Engineer: The target is the SseB protein N-terminal domain-containing protein from Vagococcus, or possibly one domain of it: MFKELETELKTAEPKDFLTLLKEKEISDYKGYLLFNLTNIESNFYQNLEFLKDDDIWLQEELKDYAIVAQTIDNDYVLATDTSVLVIPYSLNKKDSEFFELSSIDFFIQLEEKNLNSNILAS

The starting binder is a nanobody, numbered sequentially along its chain: QVQLVESGGGLVQPGGSLRLSCAASGFTLSKYYMGWFRQDPGKEREFVAALASKTGFTAYADSVKGRFTISRDNAKNTLYLQMNNPKPEDTAVYYCARIDDTVLRFGPESFDYWGQGTQVTVSS

The predicted pose of the binder on its target:
Amino acid sequence: MFKELETELKTAEPKDFLTLLKEKEISDYKGYLLFNLTNIESNFYQNLEFLKDDDIWLQEELKDYAIVAQTIDNDYVLATDTSVLVIPYSLNKKDSEFFELSSIDFFIQLEEKNLNSNILAS
Amino acid sequence: QVQLVESGGGLVQPGGSLRLSCAASGFTLSKYYMGWFRQDPGKEREFVAALASKTGFTAYADSVKGRFTISRDNAKNTLYLQMNNPKPEDTAVYYCARIDDTVLRFGPESFDYWGQGTQVTVSS
Repeated sequence: MFKELETELKTAEPKDFLTLLKEKEISDYKGYLLFNLTNIESNFYQNLEFLKDDDIWLQEELKDYAIVAQTIDNDYVLATDTSVLVIPYSLNKKDSEFFELSSIDFFIQLEEKNLNSNILAS
Repeated sequence: QVQLVESGGGLVQPGGSLRLSCAASGFTLSKYYMGWFRQDPGKEREFVAALASKTGFTAYADSVKGRFTISRDNAKNTLYLQMNNPKPEDTAVYYCARIDDTVLRFGPESFDYWGQGTQVTVSS
């Protein structure tokens, strides 16, 4: 699925990835990863503010990221044009995973079972 | 042989500054995810800062954010921790560490290679 989408992407920007998914009417991957959810950003940042403690990401640390997916377990996938940050439902910085991949390369590796993640199921 | 050697520790006054160095040998430092950890006796090693290999992404423990800066000098194959405005609770042995993986995680169990550490003492 994602490997075929790669040839249609104009840029590595997360918004182009999400726009392409929307144009293709792809709302999920295997019912596990959910894309383009309404209110995902407001819900995420409200949770950060509510759960604020010593090991939680701060909103200013994430300002350059777009939220590209949420799992059914409430884990989050955030991205820039060059990187992906996987944040578990606990929102803990310590348990998060950082990848130097574009969104499309990240999801290709996940689909091909080449992604080394302790958070995301493959 | 991979080797990490920390230096630059010592006694510092609160509000002063100190720069820790981590000299890397046996590998090109800029190709790997790197981090600084610290440890009090009898406690687990605590994450301080991390630096990604390609993008320059940095992350900091909340307790040091705005005061400490991680950086590197590729020509010297050396990682740094600039410690500004240190506090007595920053007193610890500081370790440089490397991940041998394509994912950066911030727990100590994710780091495969460690230096021997350098002591920092912030007077109370």

Where does it sit?

Analyst: On the target's strand from Glu97 to Phe99 and the loops nearby, which include Glu100 and Asn116. The binder's CDR1 and CDR2 meet Glu100, CDR3 lies against the strand, and the framework reaches the target's helical Glu61 and Lys93. All structures and binding outcomes here are computed predictions, not assay measurements.

Engineer: Each trial swaps binder residues in the running best, initially the starting design. Good or bad for binding: Phe57Met?

Analyst: Bad, by a large predicted margin. The binder's Phe57, in CDR2, packs against the target's Phe98. With methionine, the model cannot place the binder reliably. Methionine is hydrophobic too, but a flexible chain is probably a poor substitute for a flat ring against another aromatic.

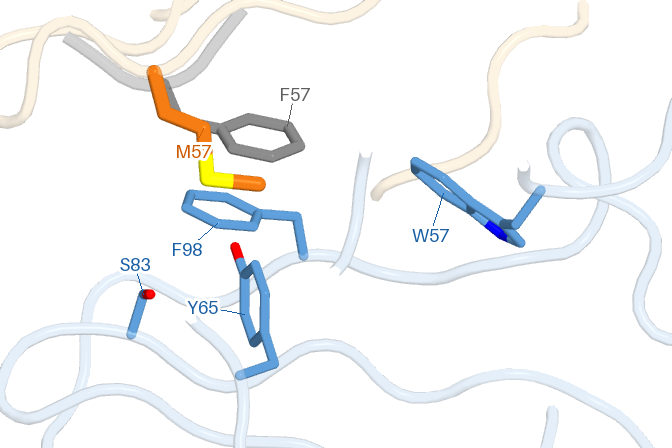
Phe57Met beside the target's Trp57, Tyr65 and Phe98, with the old side chain gray, the new one orange and target residues blue. These views use one predicted model apiece and draw its polar contacts as dashes; the text goes by what most predictions agree on, which may be fewer bonds.

Engineer: Characterise the effect of Arg105Leu on binding to the target.

Analyst: Unfavourable: predicted binding suffers greatly. Arg105, in CDR3, lies against the target's Glu97, forms a salt bridge with it and hydrogen-bonds to the backbone of the target's Asn116. Leucine can supply packing but neither charge nor a side-chain hydrogen bond, which may be why no dependable complex emerges.

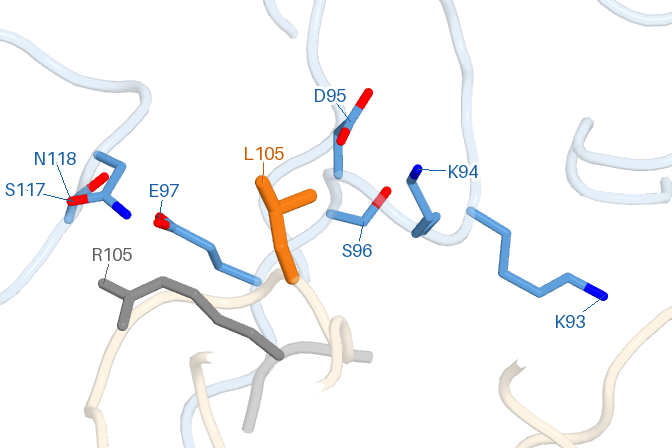
Arg105Leu with the target's Ser96, Glu97, Ser117 and Asn118.

Engineer: Does the Arg105Ala variant hold on to the target more tightly?

Analyst: Seemingly not; its predicted grip loosens sharply, and its position is uncertain. Alanine gives up arginine's reach along the target's Glu97 as well as its polar tip. Since leucine fares badly too, a hydrophobic side chain, large or small, appears insufficient here.

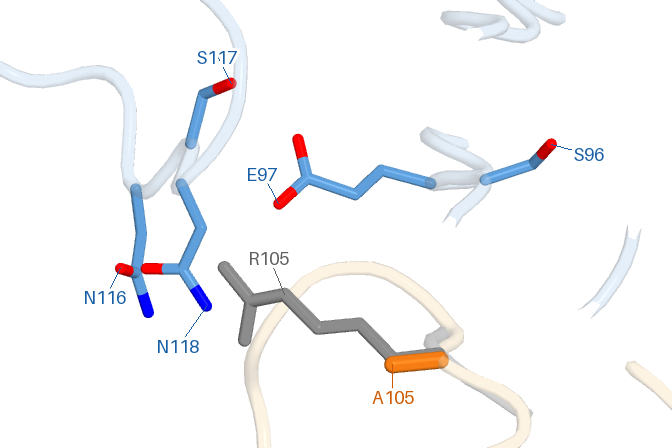
Arg105Ala with the target's Glu97, Asn116 and Ser117.

Engineer: Is Phe106Gly good or bad for binding?

Analyst: Very bad, in the prediction. This CDR3 ring rests on the target's Lys94 and Ser96, and the glycine variant has no trustworthy binding position. Glycine removes the packing surface and makes the backbone more flexible; either could unsettle the loop.

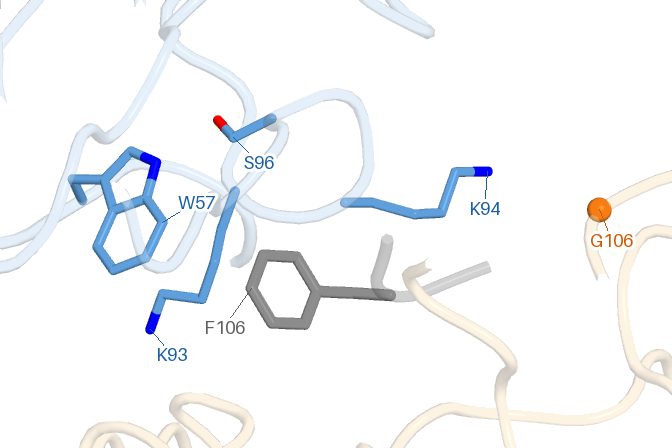
Phe106Gly near the target's Trp57, Lys94 and Ser96.

Engineer: How would you characterise the effect of Asp101Arg?

Analyst: Unfavourable: modelled binding suffers heavily. Asp101, in CDR3, hydrogen-bonds to the target's Asn116. Arginine reverses the charge and is much longer, so it may not fit this spot. The docking is too uncertain to show what it does there.

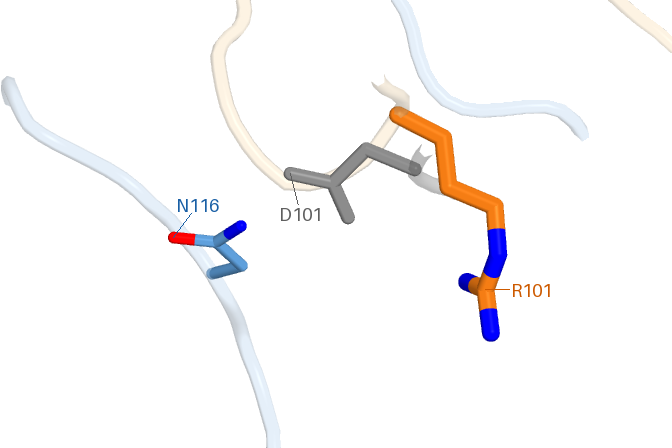
Asp101Arg next to the target's Asn116.

Engineer: Does the Phe57Leu variant hold on more tightly?

Analyst: Seemingly not; the computed grip is far looser, with no reliable placement. Leucine keeps hydrophobic bulk for the target's Phe98 but, like methionine, lacks a broad aromatic face. That suggests shape matters here as well as greasiness.

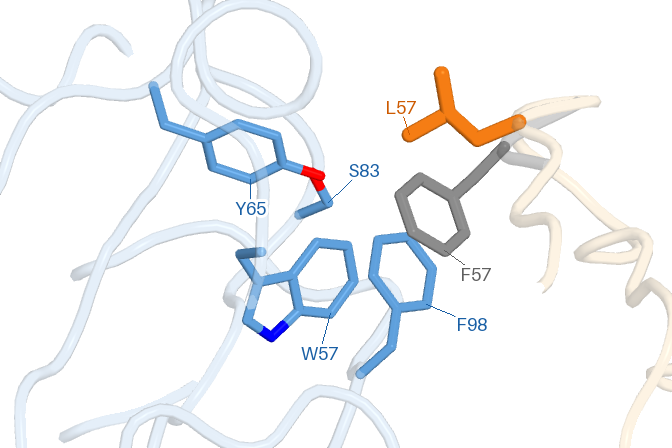
Phe57Leu among the target's Trp57, Tyr65 and Phe98.

Engineer: Good or bad for binding: Gly56Thr + Phe57Arg?

Analyst: Bad: predicted binding falls a long way, and the model settles on no clear arrangement. Gly56 has no lasting target contact, though threonine could restrict the CDR2 backbone. Arginine puts a charge where the ring meets the target's Phe98. Earlier trials make the missing ring a suspect, but this one cannot separate the swaps.

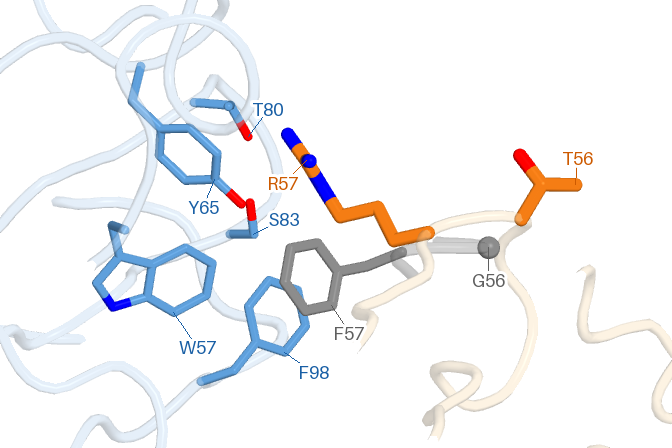
Gly56Thr + Phe57Arg with the target's Trp57, Tyr65 and Phe98.

Engineer: Characterise the effect of Phe57Ile.

Analyst: Unfavourable: binding is expected to suffer badly, and the complex is again ill-defined. Isoleucine branches near the backbone and probably cannot cover the target's Phe98 as the ring does. Methionine, leucine and isoleucine all point to a preference for an aromatic side chain.

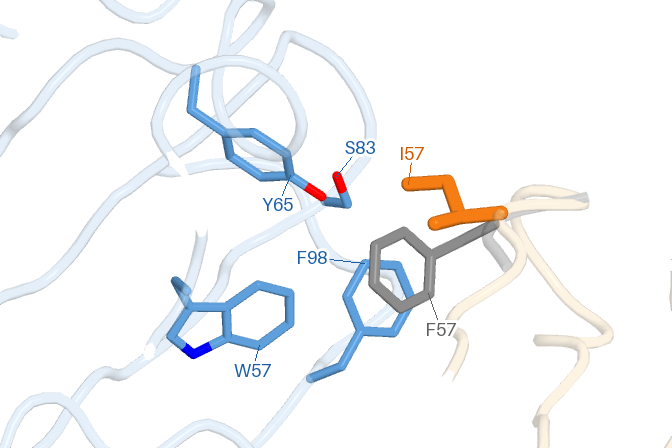
Phe57Ile alongside the target's Trp57, Tyr65 and Phe98.

Engineer: Does the Ala52Ser + Leu104Met variant grip the target more tightly?

Analyst: Seemingly not; its modelled hold is much weaker. Ala52 in CDR2 and Leu104 in CDR3 both pack on the target's Phe98, and Leu104 also forms a backbone-to-backbone hydrogen bond with it. Serine adds polarity to that hydrophobic contact, while methionine changes its shape. With no credible bound structure and both swaps together, neither can be singled out.

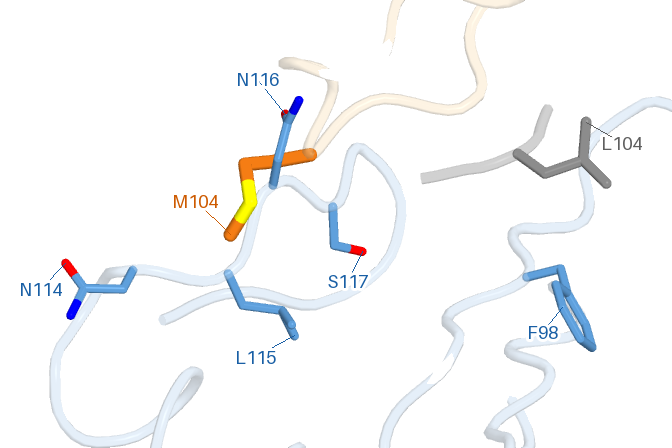
Leu104Met with the target's Phe98, Leu115 and Asn116.

Engineer: Good or bad for binding: Ile99Ser?

Analyst: Good, with a large predicted gain, so this becomes the running best. Neither isoleucine nor serine at this CDR3 position keeps in touch with the target, so the contacts don't explain it. A smaller, polar residue might let the loop settle into a more suitable shape, but that is conjecture.

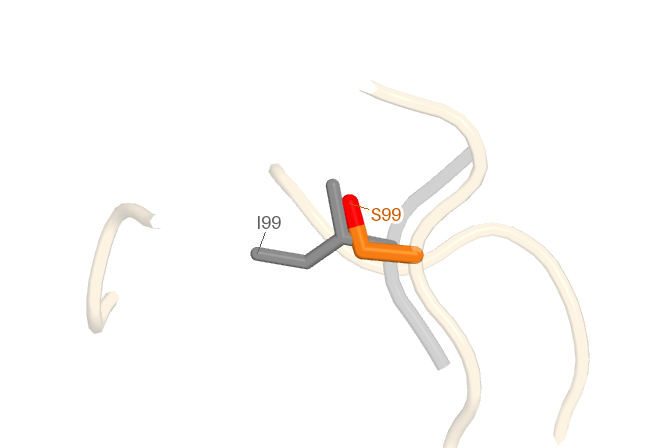
Ile99Ser, with no target residue near enough to be drawn.

Engineer: What effect does Tyr33His have on binding?

Analyst: Favourable: predicted binding improves, and the swap joins Ile99Ser in the running best. In CDR1, tyrosine packs on the target's Glu100, and histidine does the same. The smaller polar ring may sit more comfortably beside that acid, although no new contact accounts for the gain.

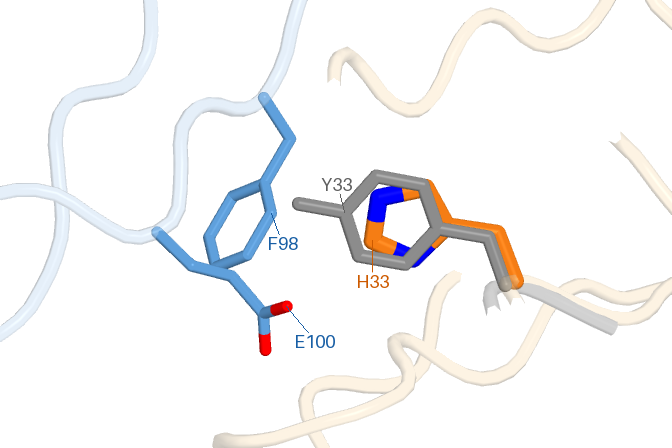
Tyr33His beside the target's Phe98 and Glu100.

Engineer: Does the Pro108Ala variant hold on more tightly?

Analyst: Seemingly not; its predicted grip stays similar, so the running best keeps proline. Neither residue makes a steady target contact from this part of CDR3, and the loop apparently manages without proline's rigidity.

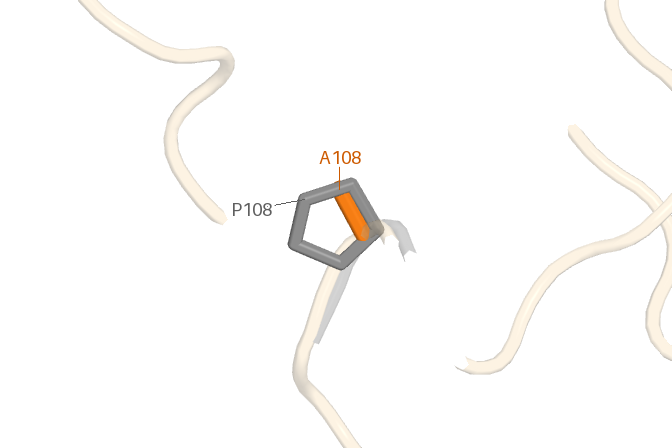
Pro108Ala, with no target residue within drawing range.

Engineer: Good or bad for binding: Lys31Asp + Asp101Ser?

Analyst: Good, the model predicts, and both swaps enter the running best. Position 31, in CDR1, has no steady target contact either way. Ser101 only grazes the target's Asn116, giving up aspartate's hydrogen bond, while the binder's Arg105 gains one to Asn116. The small serine may leave room for that, though the credit cannot be divided between the swaps. Aspartate's bond looks dispensable, so the earlier Asp101Arg result more likely reflects arginine's bulk or charge.

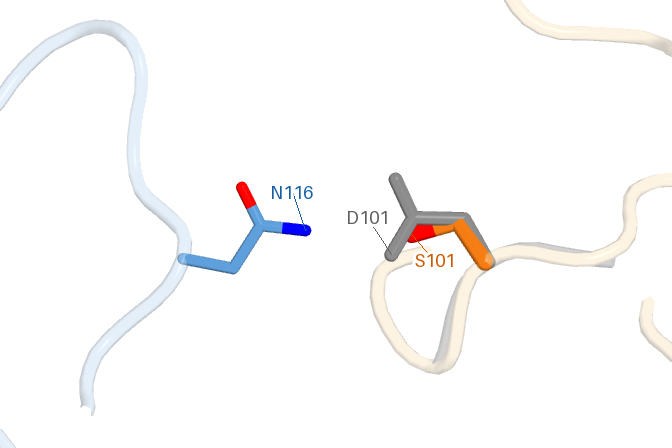
Asp101Ser next to the target's Asn116.

Engineer: Characterise the effect of Phe57Leu + Ser101Ala.

Analyst: Unfavourable: computed binding suffers greatly, and neither swap is kept. In the running best, the binder's Phe57 packs on the target's Trp57 and Phe98; leucine keeps only Phe98. Ala101 loses serine's faint touch on the target's Asn116, and the binder's Val103 also comes off that residue. The framework's Asp62 gains packing on the target's Asp54. Phe57Leu alone fares badly in the starting design, so it is the likelier cause, but alanine may contribute.

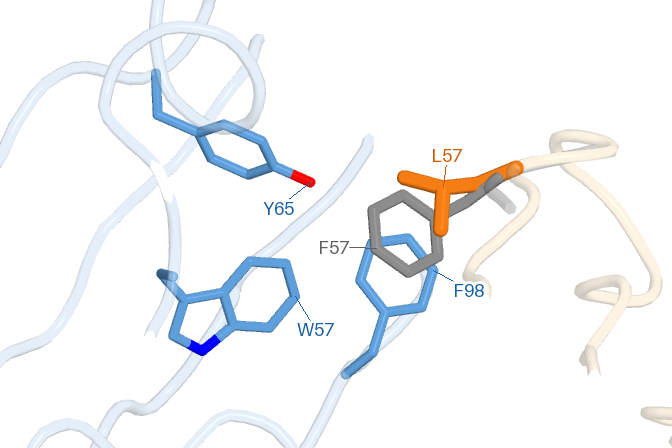
Phe57Leu with the target's Trp57, Tyr65 and Phe98.

Engineer: Does the Val103Thr variant hold the target more tightly?

Analyst: Seemingly not; the modelled grip stays similar, and valine remains. In CDR3, it packs on the target's Glu97, Phe99 and Asn116. Threonine, similar in shape, keeps Glu97 and Phe99 and trades the Asn116 packing for a hydrogen bond to its backbone. The binder's Ser101 also gains a hydrogen bond to Asn116, while its Phe106 loses packing on the target's Trp57. The gains and losses may simply cancel.

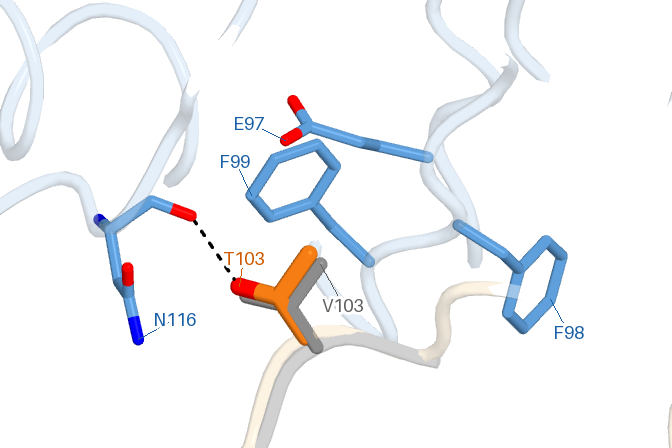
Val103Thr with the target's Glu97, Phe98, Phe99 and Asn116.

Engineer: Good or bad for binding: Gly56Gln + Arg105Gln?

Analyst: Bad: predicted binding drops, and the running best stands. Position 56 just brushes the target's Glu100 before and after. Gln105 still lies against the target's Glu97 but loses the salt bridge and the hydrogen bonds to Asn116. Glutamine is shorter and neutral, and the decline fits the other swaps at 105, although Gly56Gln could share the blame.

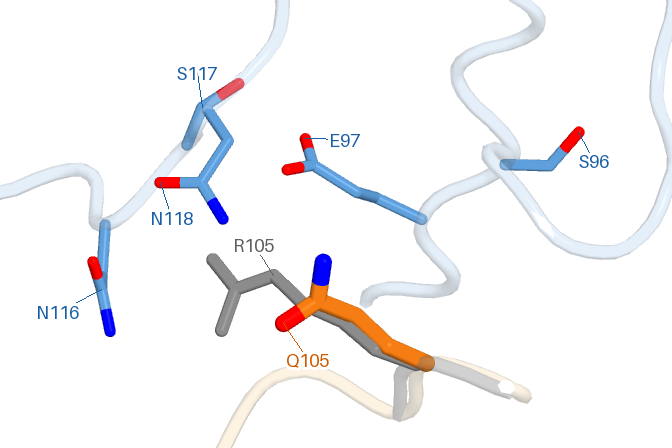
Arg105Gln with the target's Ser96, Glu97 and Asn116.

Engineer: Which design comes out best overall?

Analyst: The one carrying Lys31Asp + Tyr33His + Ile99Ser + Asp101Ser, predicted to bind far better than the start, with a confidently modelled interface: QVQLVESGGGLVQPGGSLRLSCAASGFTLSDYHMGWFRQDPGKEREFVAALASKTGFTAYADSVKGRFTISRDNAKNTLYLQMNNPKPEDTAVYYCARSDSTVLRFGPESFDYWGQGTQVTVSS

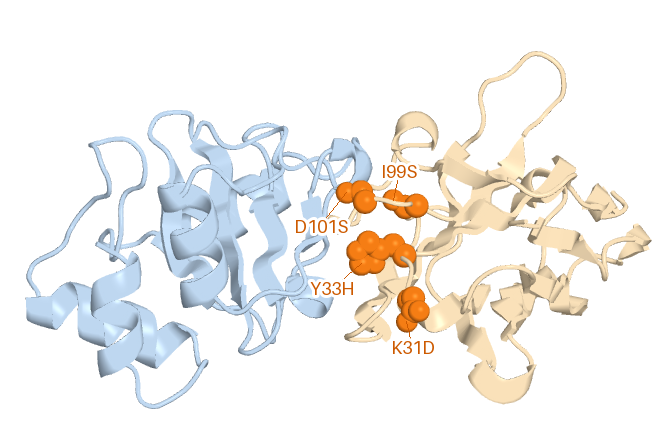
The whole final complex, with the target pale blue, the binder pale orange and the side chains that differ from the start as orange spheres.

Engineer: What does this target want from a binder?

Analyst: The predictions favour hydrophobic packing around the target's Phe98, flanked by polar contacts. In the binder, that means phenylalanine at 57 against the target's Trp57 and Phe98, with Ala52 and Leu104 also on Phe98, though those two are only tested together. They favour Phe106 against the target's Trp57, Lys94 and Ser96, and a long, positive arginine at 105 linking its Glu97 and Asn116. Valine and threonine serve about equally at 103.

Histidine is preferred to tyrosine at binder position 33, beside the target's Glu100, which the binder's Ser53, Lys54 and Thr55 hold with hydrogen bonds. In the framework, Tyr60 and Asp62 engage the target's Lys93, and Lys65 pairs with its Glu61. Those hydrogen bonds and salt bridges persist in the best design, but no trial swaps their residues.

The predictions also favour serine at binder position 99, away from the contact surface, and serine at 101 together with Asp31. They argue against non-aromatic replacements at 57, neutral ones at 105, glycine at 106 and arginine at 101.